# Designing a minibinder for the ATP synthase epsilon chain

The target is the bacterial ATP synthase epsilon chain, part of the enzyme's central stalk.

Target sequence: MKTFQLDIVTPRQLFYSGPAEQLSFQSVDGSYGVLPGHEPTLTALSEGEVSFVVDGEWRYAVTSDGFVEIMPGYVRMLTMAAVRPEDIDAQRAQRAKERAQEQLKHQQNQQDYFRSQAALARALTRLKYARRKSS

Starting binder, 75 residues: MEEEEEEEIIEGLAALTEIDDPEVLIKVLKALAKKAKGNPRLQKIIKIVLKVIKKNKDSDSEDLREFIKYAIKFL

In silico complex, binder last:
């Protein structure tokens, strides 16, 4: 059975790396299919279902947006998130928790930003007076 | 597109990995896409990255940086 190397990569993990006999994903124009020996192309990946065949069995993922590099011997897919369908509820819960934590960090950083602006303003005032004395 | 201009765009993309503010990322990506008109492949990658960052503004900033790092490898 002819295969190509398939890498499905996210910022946090290598979701899949190994042989595949077939790949299907969502593009801007609808479902896009890849078999071994596909000509070189670069295409957008739309959020949706990805399916691929490993050892005669279908495997599935739900992905975010990204893009796919297709070459005759390999395919590299880059997406912000990829998850097996059975894990999607757990991932959604974890991502919601992380977003709330990131928002809290933004509030703290904003306070530090305002303090830094005040310190910068004071420093610039001192520098202005120093220049006048030396000129 | 001249070789020096392409290199400046690639260096600009690499510098994005140091930026935490997604609104700044979006502004710089828009400017880089405009400068990349002479290289359709490069412009296509930048525009896709721009779309992804816009849709993922509230994601962890490290995730956005890692996505950009991986995207540069496709160049």
């Amino acid at each position: 059975m002819k295969t190509f190397q398939l890498d499905i990569v996210t910022p946090r993990q290598l979701f899949y790396s190994g042989p595949a006999e077939q790949l299907s994903f969502q593009s801007v124009d609808g479902s896009y299919g890849v078999l071994p020996g596909h000509e070189p192309t670069l295409t957008a990946l739309s959020e949706g279902e990805v399916s691929f065949v490993v050892d005669g069995e279908w495997r599935y993922a739900v992905t975010s947006d990204g893009f796919v590099e297709i070459m005759p011997g390999y395919v590299r897919m880059l997406t912000m998130a990829a998850v097996r369908p059975e894990d999607i509820d757990a991932q959604r819960a974890q991502r919601a928790k992380e977003r709330a934590q990131e928002q809290l960090k933004h509030q703290q950083n904003q306070q530090d930003y305002f303090r830094s602006q005040a310190a910068l303003a004071r420093a610039l005032t001192r520098l202005k007076y120093a220049r006048r004395k030396s000129s | 597109m001249e070789e020096e201009e392409e290199e400046e765009i690639i260096e600009g993309l690499a510098a994005l990995t140091e930026i935490d503010d997604p609104e700044v990322l979006i502004k710089v990506l828009k400017a880089l896409a405009k400068k990349a008109k002479g290289n359709p492949r490069l412009q296509k990658i930048i525009k896709i990255v721009l779309k992804v960052i816009k849709k993922n503004k509230d994601s962890d900033s490290e995730d956005l940086r890692e996505f950009i790092k991986y995207a540069i490898k496709f160049l």

The site spans target strands bearing the hydrophobic V9, L42, A44, F67 and L78, loops carrying P11, R12, D65 and M80, and the charged helical residues R95, R99 and E102.

All structures here are predicted, and the outcomes are computed from them rather than measured. Each step makes a substitution in the best design so far and is judged against it, and only improvements carry forward.

## 1. F67N

Q: What happens when the binder's F67, in helix 4, becomes asparagine?

A: The predicted effect is strongly negative. The phenylalanine lies against target G66, L78, T79 and M80, whereas the variant cannot be placed reliably on the target. A small polar amide probably cannot replace a ring in this hydrophobic patch.

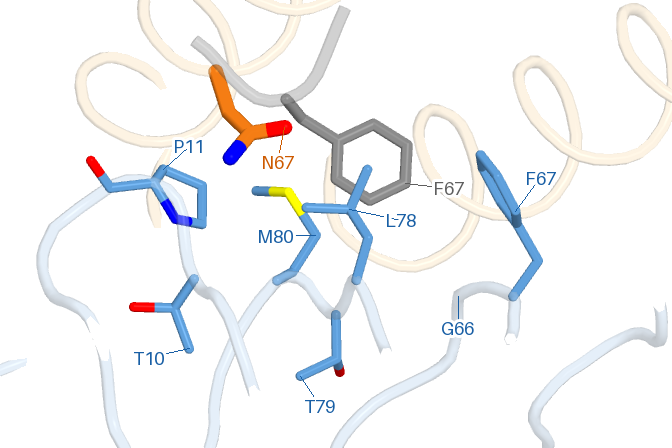
F67N is overlaid on the earlier pose, with the old side chain gray, the new one orange, and target residues, including G66, L78, T79 and M80, blue. Here and below, any dashes link polar atoms that lie close in one sampled model; the text follows the consensus of the predictions, so the two can differ.

## 2. I45L

Q: How does I45L, in binder helix 3, fare?

A: Its predicted effect is neutral. Isoleucine touches target L42, while leucine touches target F67, apparently an even hydrophobic trade. Elsewhere, binder E18 gains a salt bridge to target R122 and binder S61 a backbone hydrogen bond to target E102, but binder D20 approaches the target's like-charged D112.

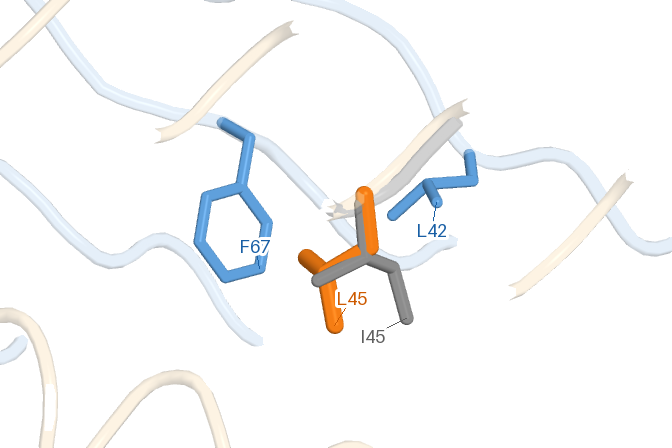
I45L is shown near target L42 and F67, with the old binder overlaid on the new pose.

## 3. F74M

Q: What does F74M do in binder helix 4?

A: The prediction is essentially unchanged. Both side chains contact target F67, E69, R76 and L78, suggesting that a flexible hydrophobic chain can stand in for the ring.

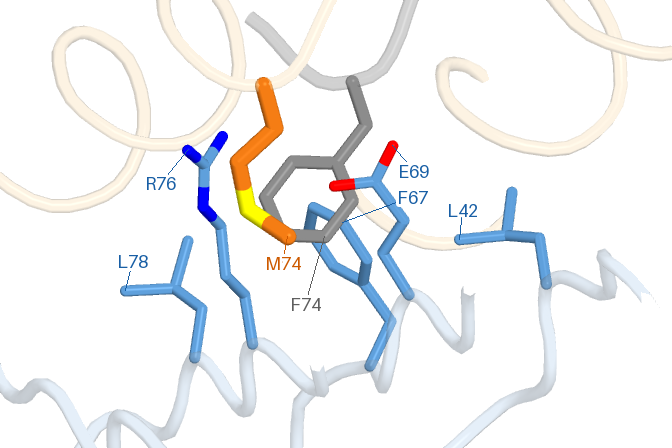
F74M appears among target L42, F67, E69, R76 and L78.

## 4. V52M

Q: What follows from V52M in binder helix 3?

A: A large negative effect is predicted. Valine sits against target D65 and M80; with methionine, no dependable arrangement of the complex emerges. The space may fit only a short side chain.

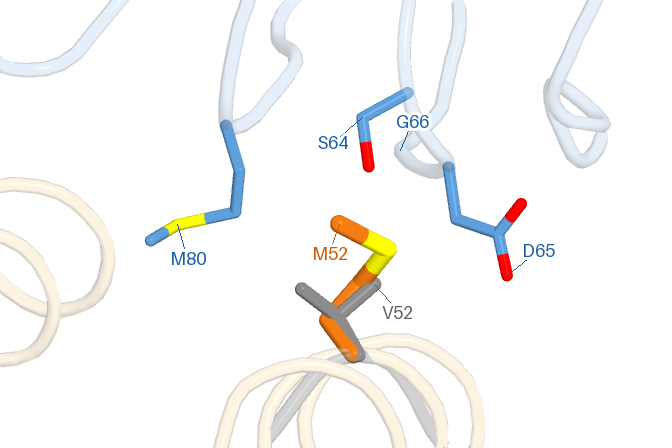
V52M is overlaid on the earlier pose beside target S64, D65, G66 and M80.

## 5. D63E

Q: D63E lengthens an acidic side chain in binder helix 4. What is the result?

A: The predicted effect is negative. Either residue rests against target P11 and R12 and forms salt bridges with R12 and R95. Glutamate also comes near target E98, so repulsion between like charges is a plausible cause.

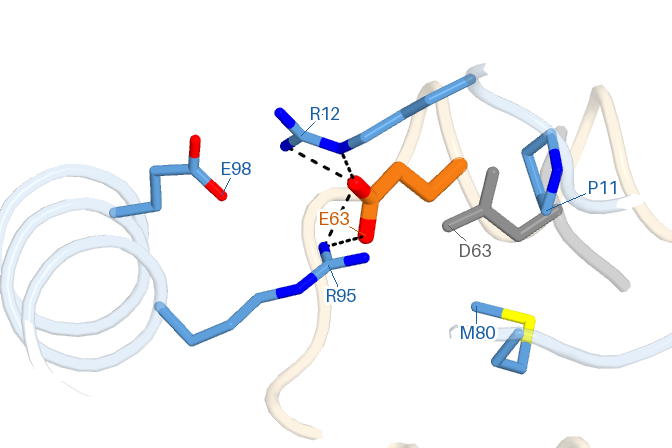
D63E is drawn with target P11, R12, R95 and E98.

## 6. D60W

Q: How does the design respond to D60W in a binder loop?

A: The predicted effect comes out negative. Aspartate lies near the like-charged target E102, which tryptophan only grazes. Binder S59 gains contact with target R99, but binder R41 loses its salt bridge to target E69, which may outweigh the relief from repulsion.

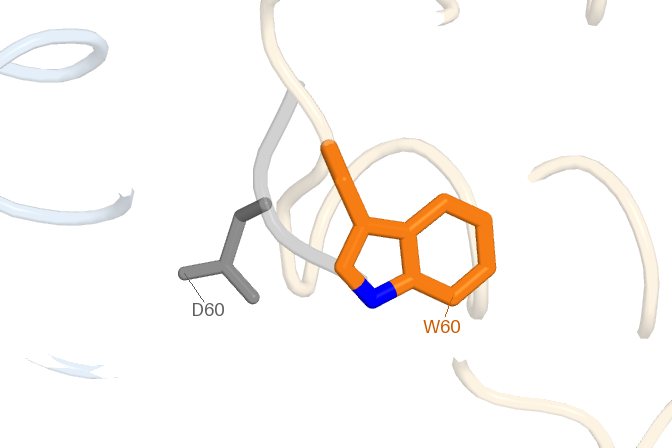
D60W is shown with no target residue close enough to draw.

## 7. N56W

Q: What comes of N56W in binder helix 3?

A: The effect is predicted to be neutral. Asparagine touches target M80, and tryptophan reaches S64, A81 and R95 as well. Covering more surface seems insufficient by itself.

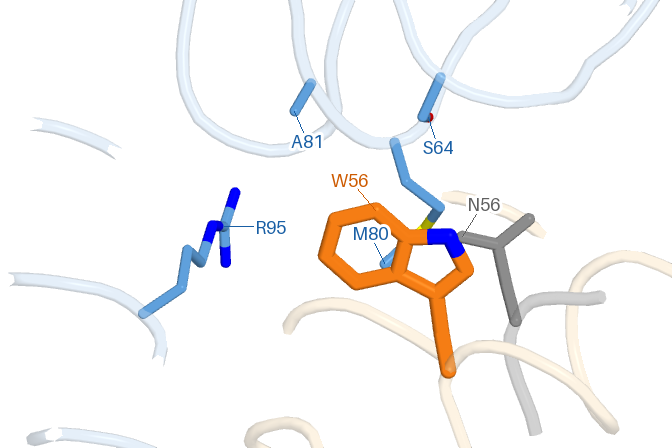
N56W sits beside target S64, M80, A81 and R95.

## 8. V28T

Q: V28T replaces a methyl group with a hydroxyl in binder helix 2. What happens?

A: The predicted effect is positive, and V28T carries forward. Neither residue makes steady contact with the target, so the contacts do not explain the gain.

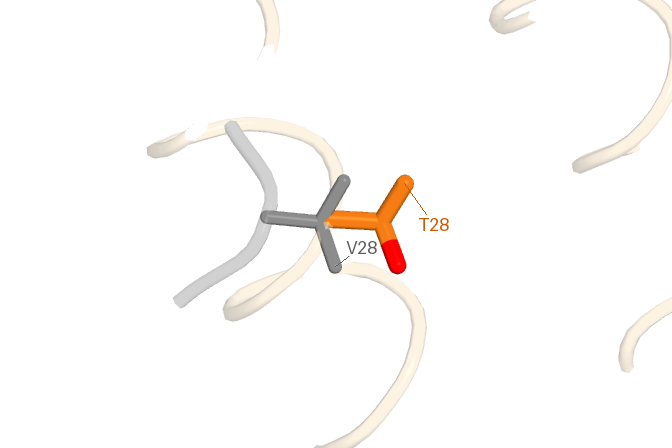
V28T appears without any target residue in drawing range.

## 9. F74Y

Q: What is the effect of F74Y, which adds a hydroxyl to the ring in binder helix 4?

A: It is predicted to be negative. Tyrosine keeps the contacts with target F67, R76 and L78 but loses E69, while the binder's F67 gains contact with target G66. The hydroxyl may fit poorly here and shift the ring.

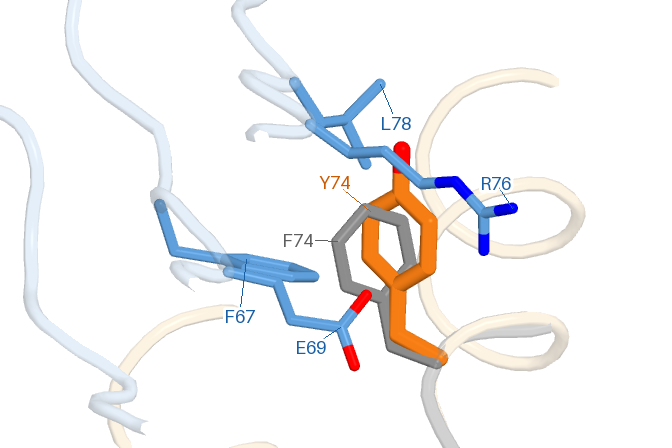
F74Y is shown with target F67, E69, R76 and L78, the old binder overlaid on the new pose.

## 10. Y70L

Q: How does Y70L, also in binder helix 4, turn out?

A: A positive effect is predicted, so Y70L joins V28T in the best design so far. Both residues lie against target V9 and L78. Leucine may suit these aliphatic partners better than a ring with a polar tip, though the unchanged contacts leave that open.

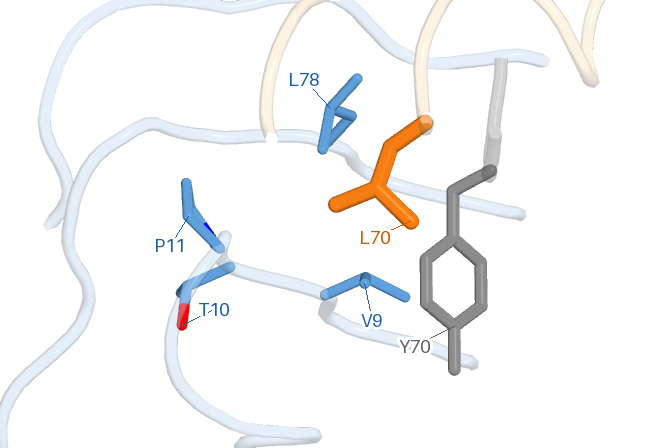
Y70L is drawn beside target V9, T10, P11 and L78.

## 11. D58E

Q: What does D58E change in a binder loop?

A: The predicted effect is neutral. Both acids touch target R99 and carry the same charge, so the extra length appears unimportant.

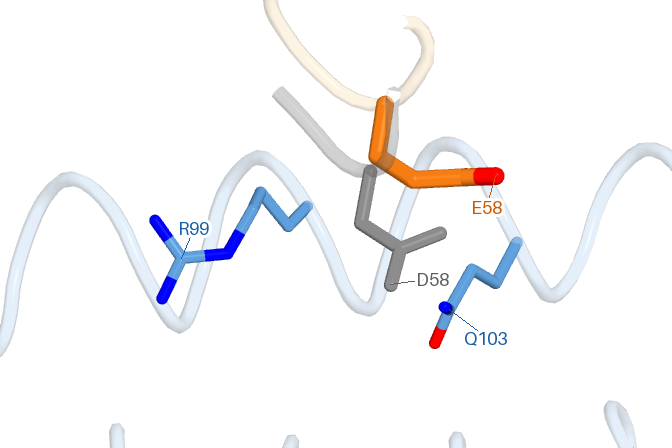
D58E appears near target R99 and Q103.

## 12. K55M

Q: K55M removes a charge from binder helix 3. How does it fare?

A: The prediction stays about level. Lysine lies along target D65 and forms a salt bridge with it, whereas methionine hardly reaches it. That bridge may contribute little overall, as is common for ion pairs exposed to water.

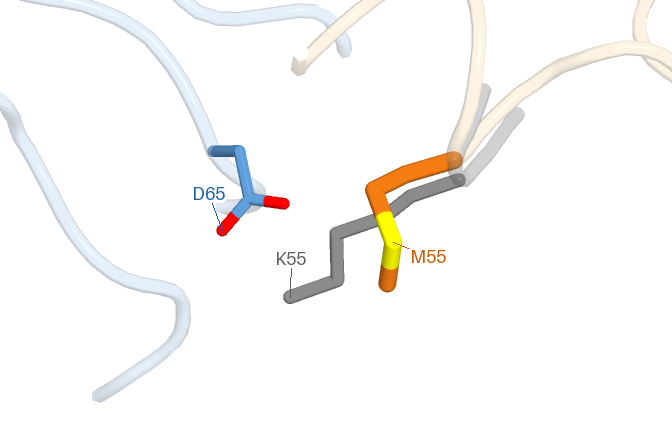
K55M is shown next to target D65.

## 13. F74V

Q: What happens with F74V in binder helix 4?

A: No clear effect is predicted, and F74 stays. The smaller valine gives up target R76 and L78 but retains F67 and E69. Methionine also keeps E69 and tyrosine does not, which hints that this contact matters more than side-chain size.

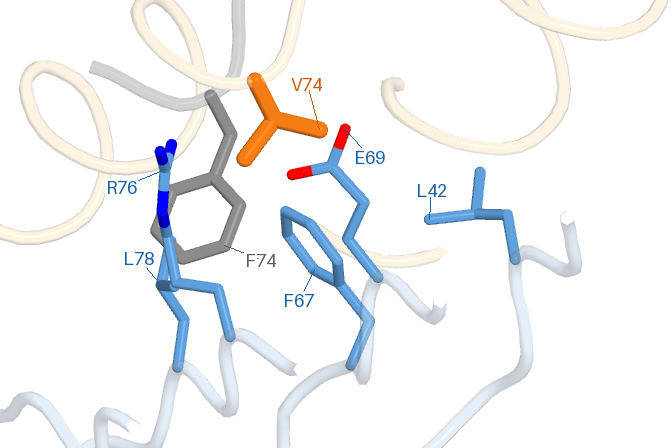
F74V is drawn with target L42, F67, E69, R76 and L78.

## 14. A71V

Q: What results from A71V in binder helix 4?

A: Here the predicted effect is negative. Alanine and valine both touch target F67, so the contacts offer no explanation. Valine may crowd that ring, and its branched shape is less suited to a helix.

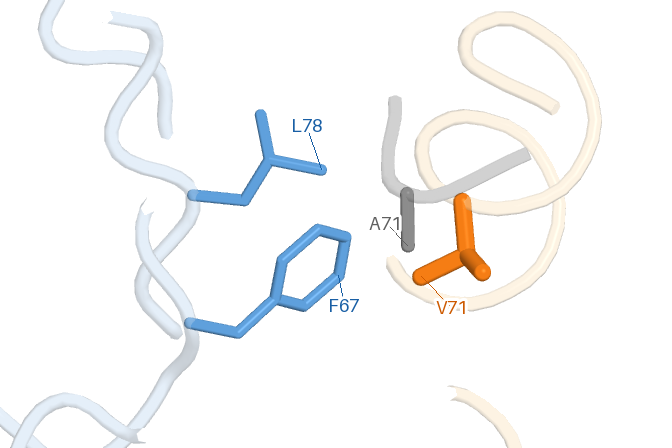
A71V sits near target F67 and L78.

## 15. N56Y

Q: How does the design respond to N56Y in binder helix 3?

A: The predicted effect is positive, and N56Y is kept. Where asparagine touches only target M80, tyrosine adds S64 and D65 and hydrogen bonds to the D65 backbone. Binder K55 also gains a salt bridge with target E47. Since tryptophan adds bulk here without benefit, these polar interactions are the likelier cause.

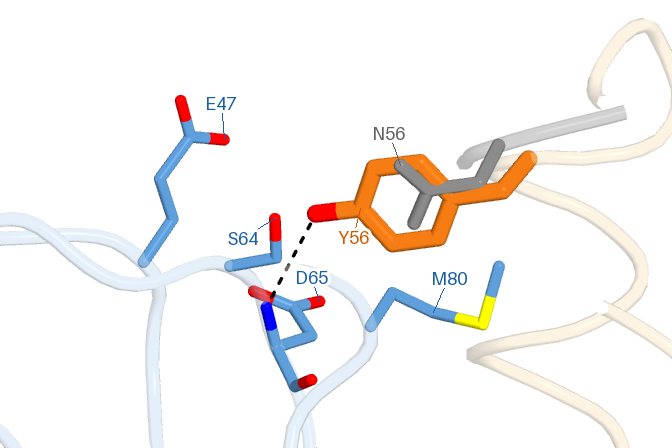
N56Y appears with target E47, S64, D65 and M80.

## 16. N39Y

Q: What does N39Y do in a binder loop?

A: Its predicted effect is neutral, so N39 remains. Neither side chain engages the target consistently, which fits the lack of change.

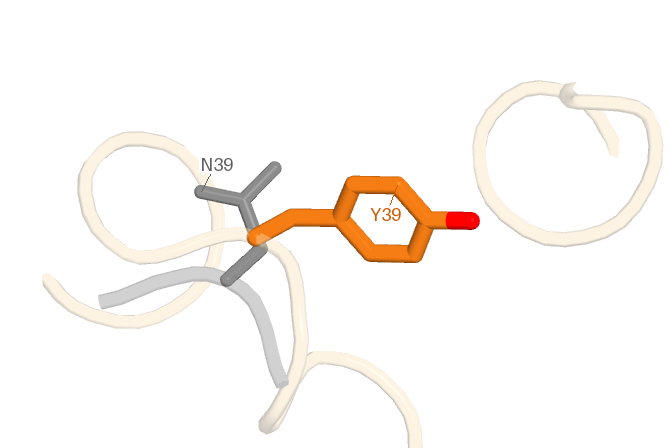
N39Y is shown with no target residue near enough to include.

## The best design and what this target wants

The overall best design carries V28T, Y70L and N56Y, and its predicted improvement over the start is large.

Final sequence: MEEEEEEEIIEGLAALTEIDDPEVLIKTLKALAKKAKGNPRLQKIIKIVLKVIKKYKDSDSEDLREFIKLAIKFL

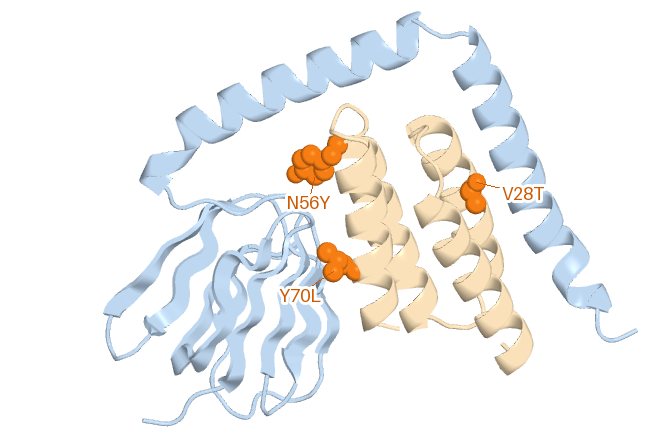
The whole final complex shows the target in pale blue, the binder in pale orange, and V28T, Y70L and N56Y as orange spheres.

Binder helices 3 and 4 carry most of this confidently modelled interface. In helix 4, the predictions favor a large hydrophobic F67 against target P11, L78, T79 and M80, leucine at 70 against target V9 and L78, and a small A71 against target F67. Binder position 74 accepts nonpolar side chains of several sizes.

In helix 3, they favor a compact V52 beside target D65 and M80, and tyrosine at 56 to hydrogen bond with the target backbone. The binder's I45 and I48 cover target L42, A44 and F67; leucine serves about as well at 45, and 48 is untested. Among charged residues, the short binder D63 pairs with target R12 and R95, and binder R41 with target E69.

The predictions argue against asparagine at binder position 67 and methionine at 52 above all, and also against glutamate at 63, tryptophan at 60, valine at 71 and tyrosine at 74. Overall, they favor closely fitted hydrophobic groups and well-placed polar ones over added bulk alone.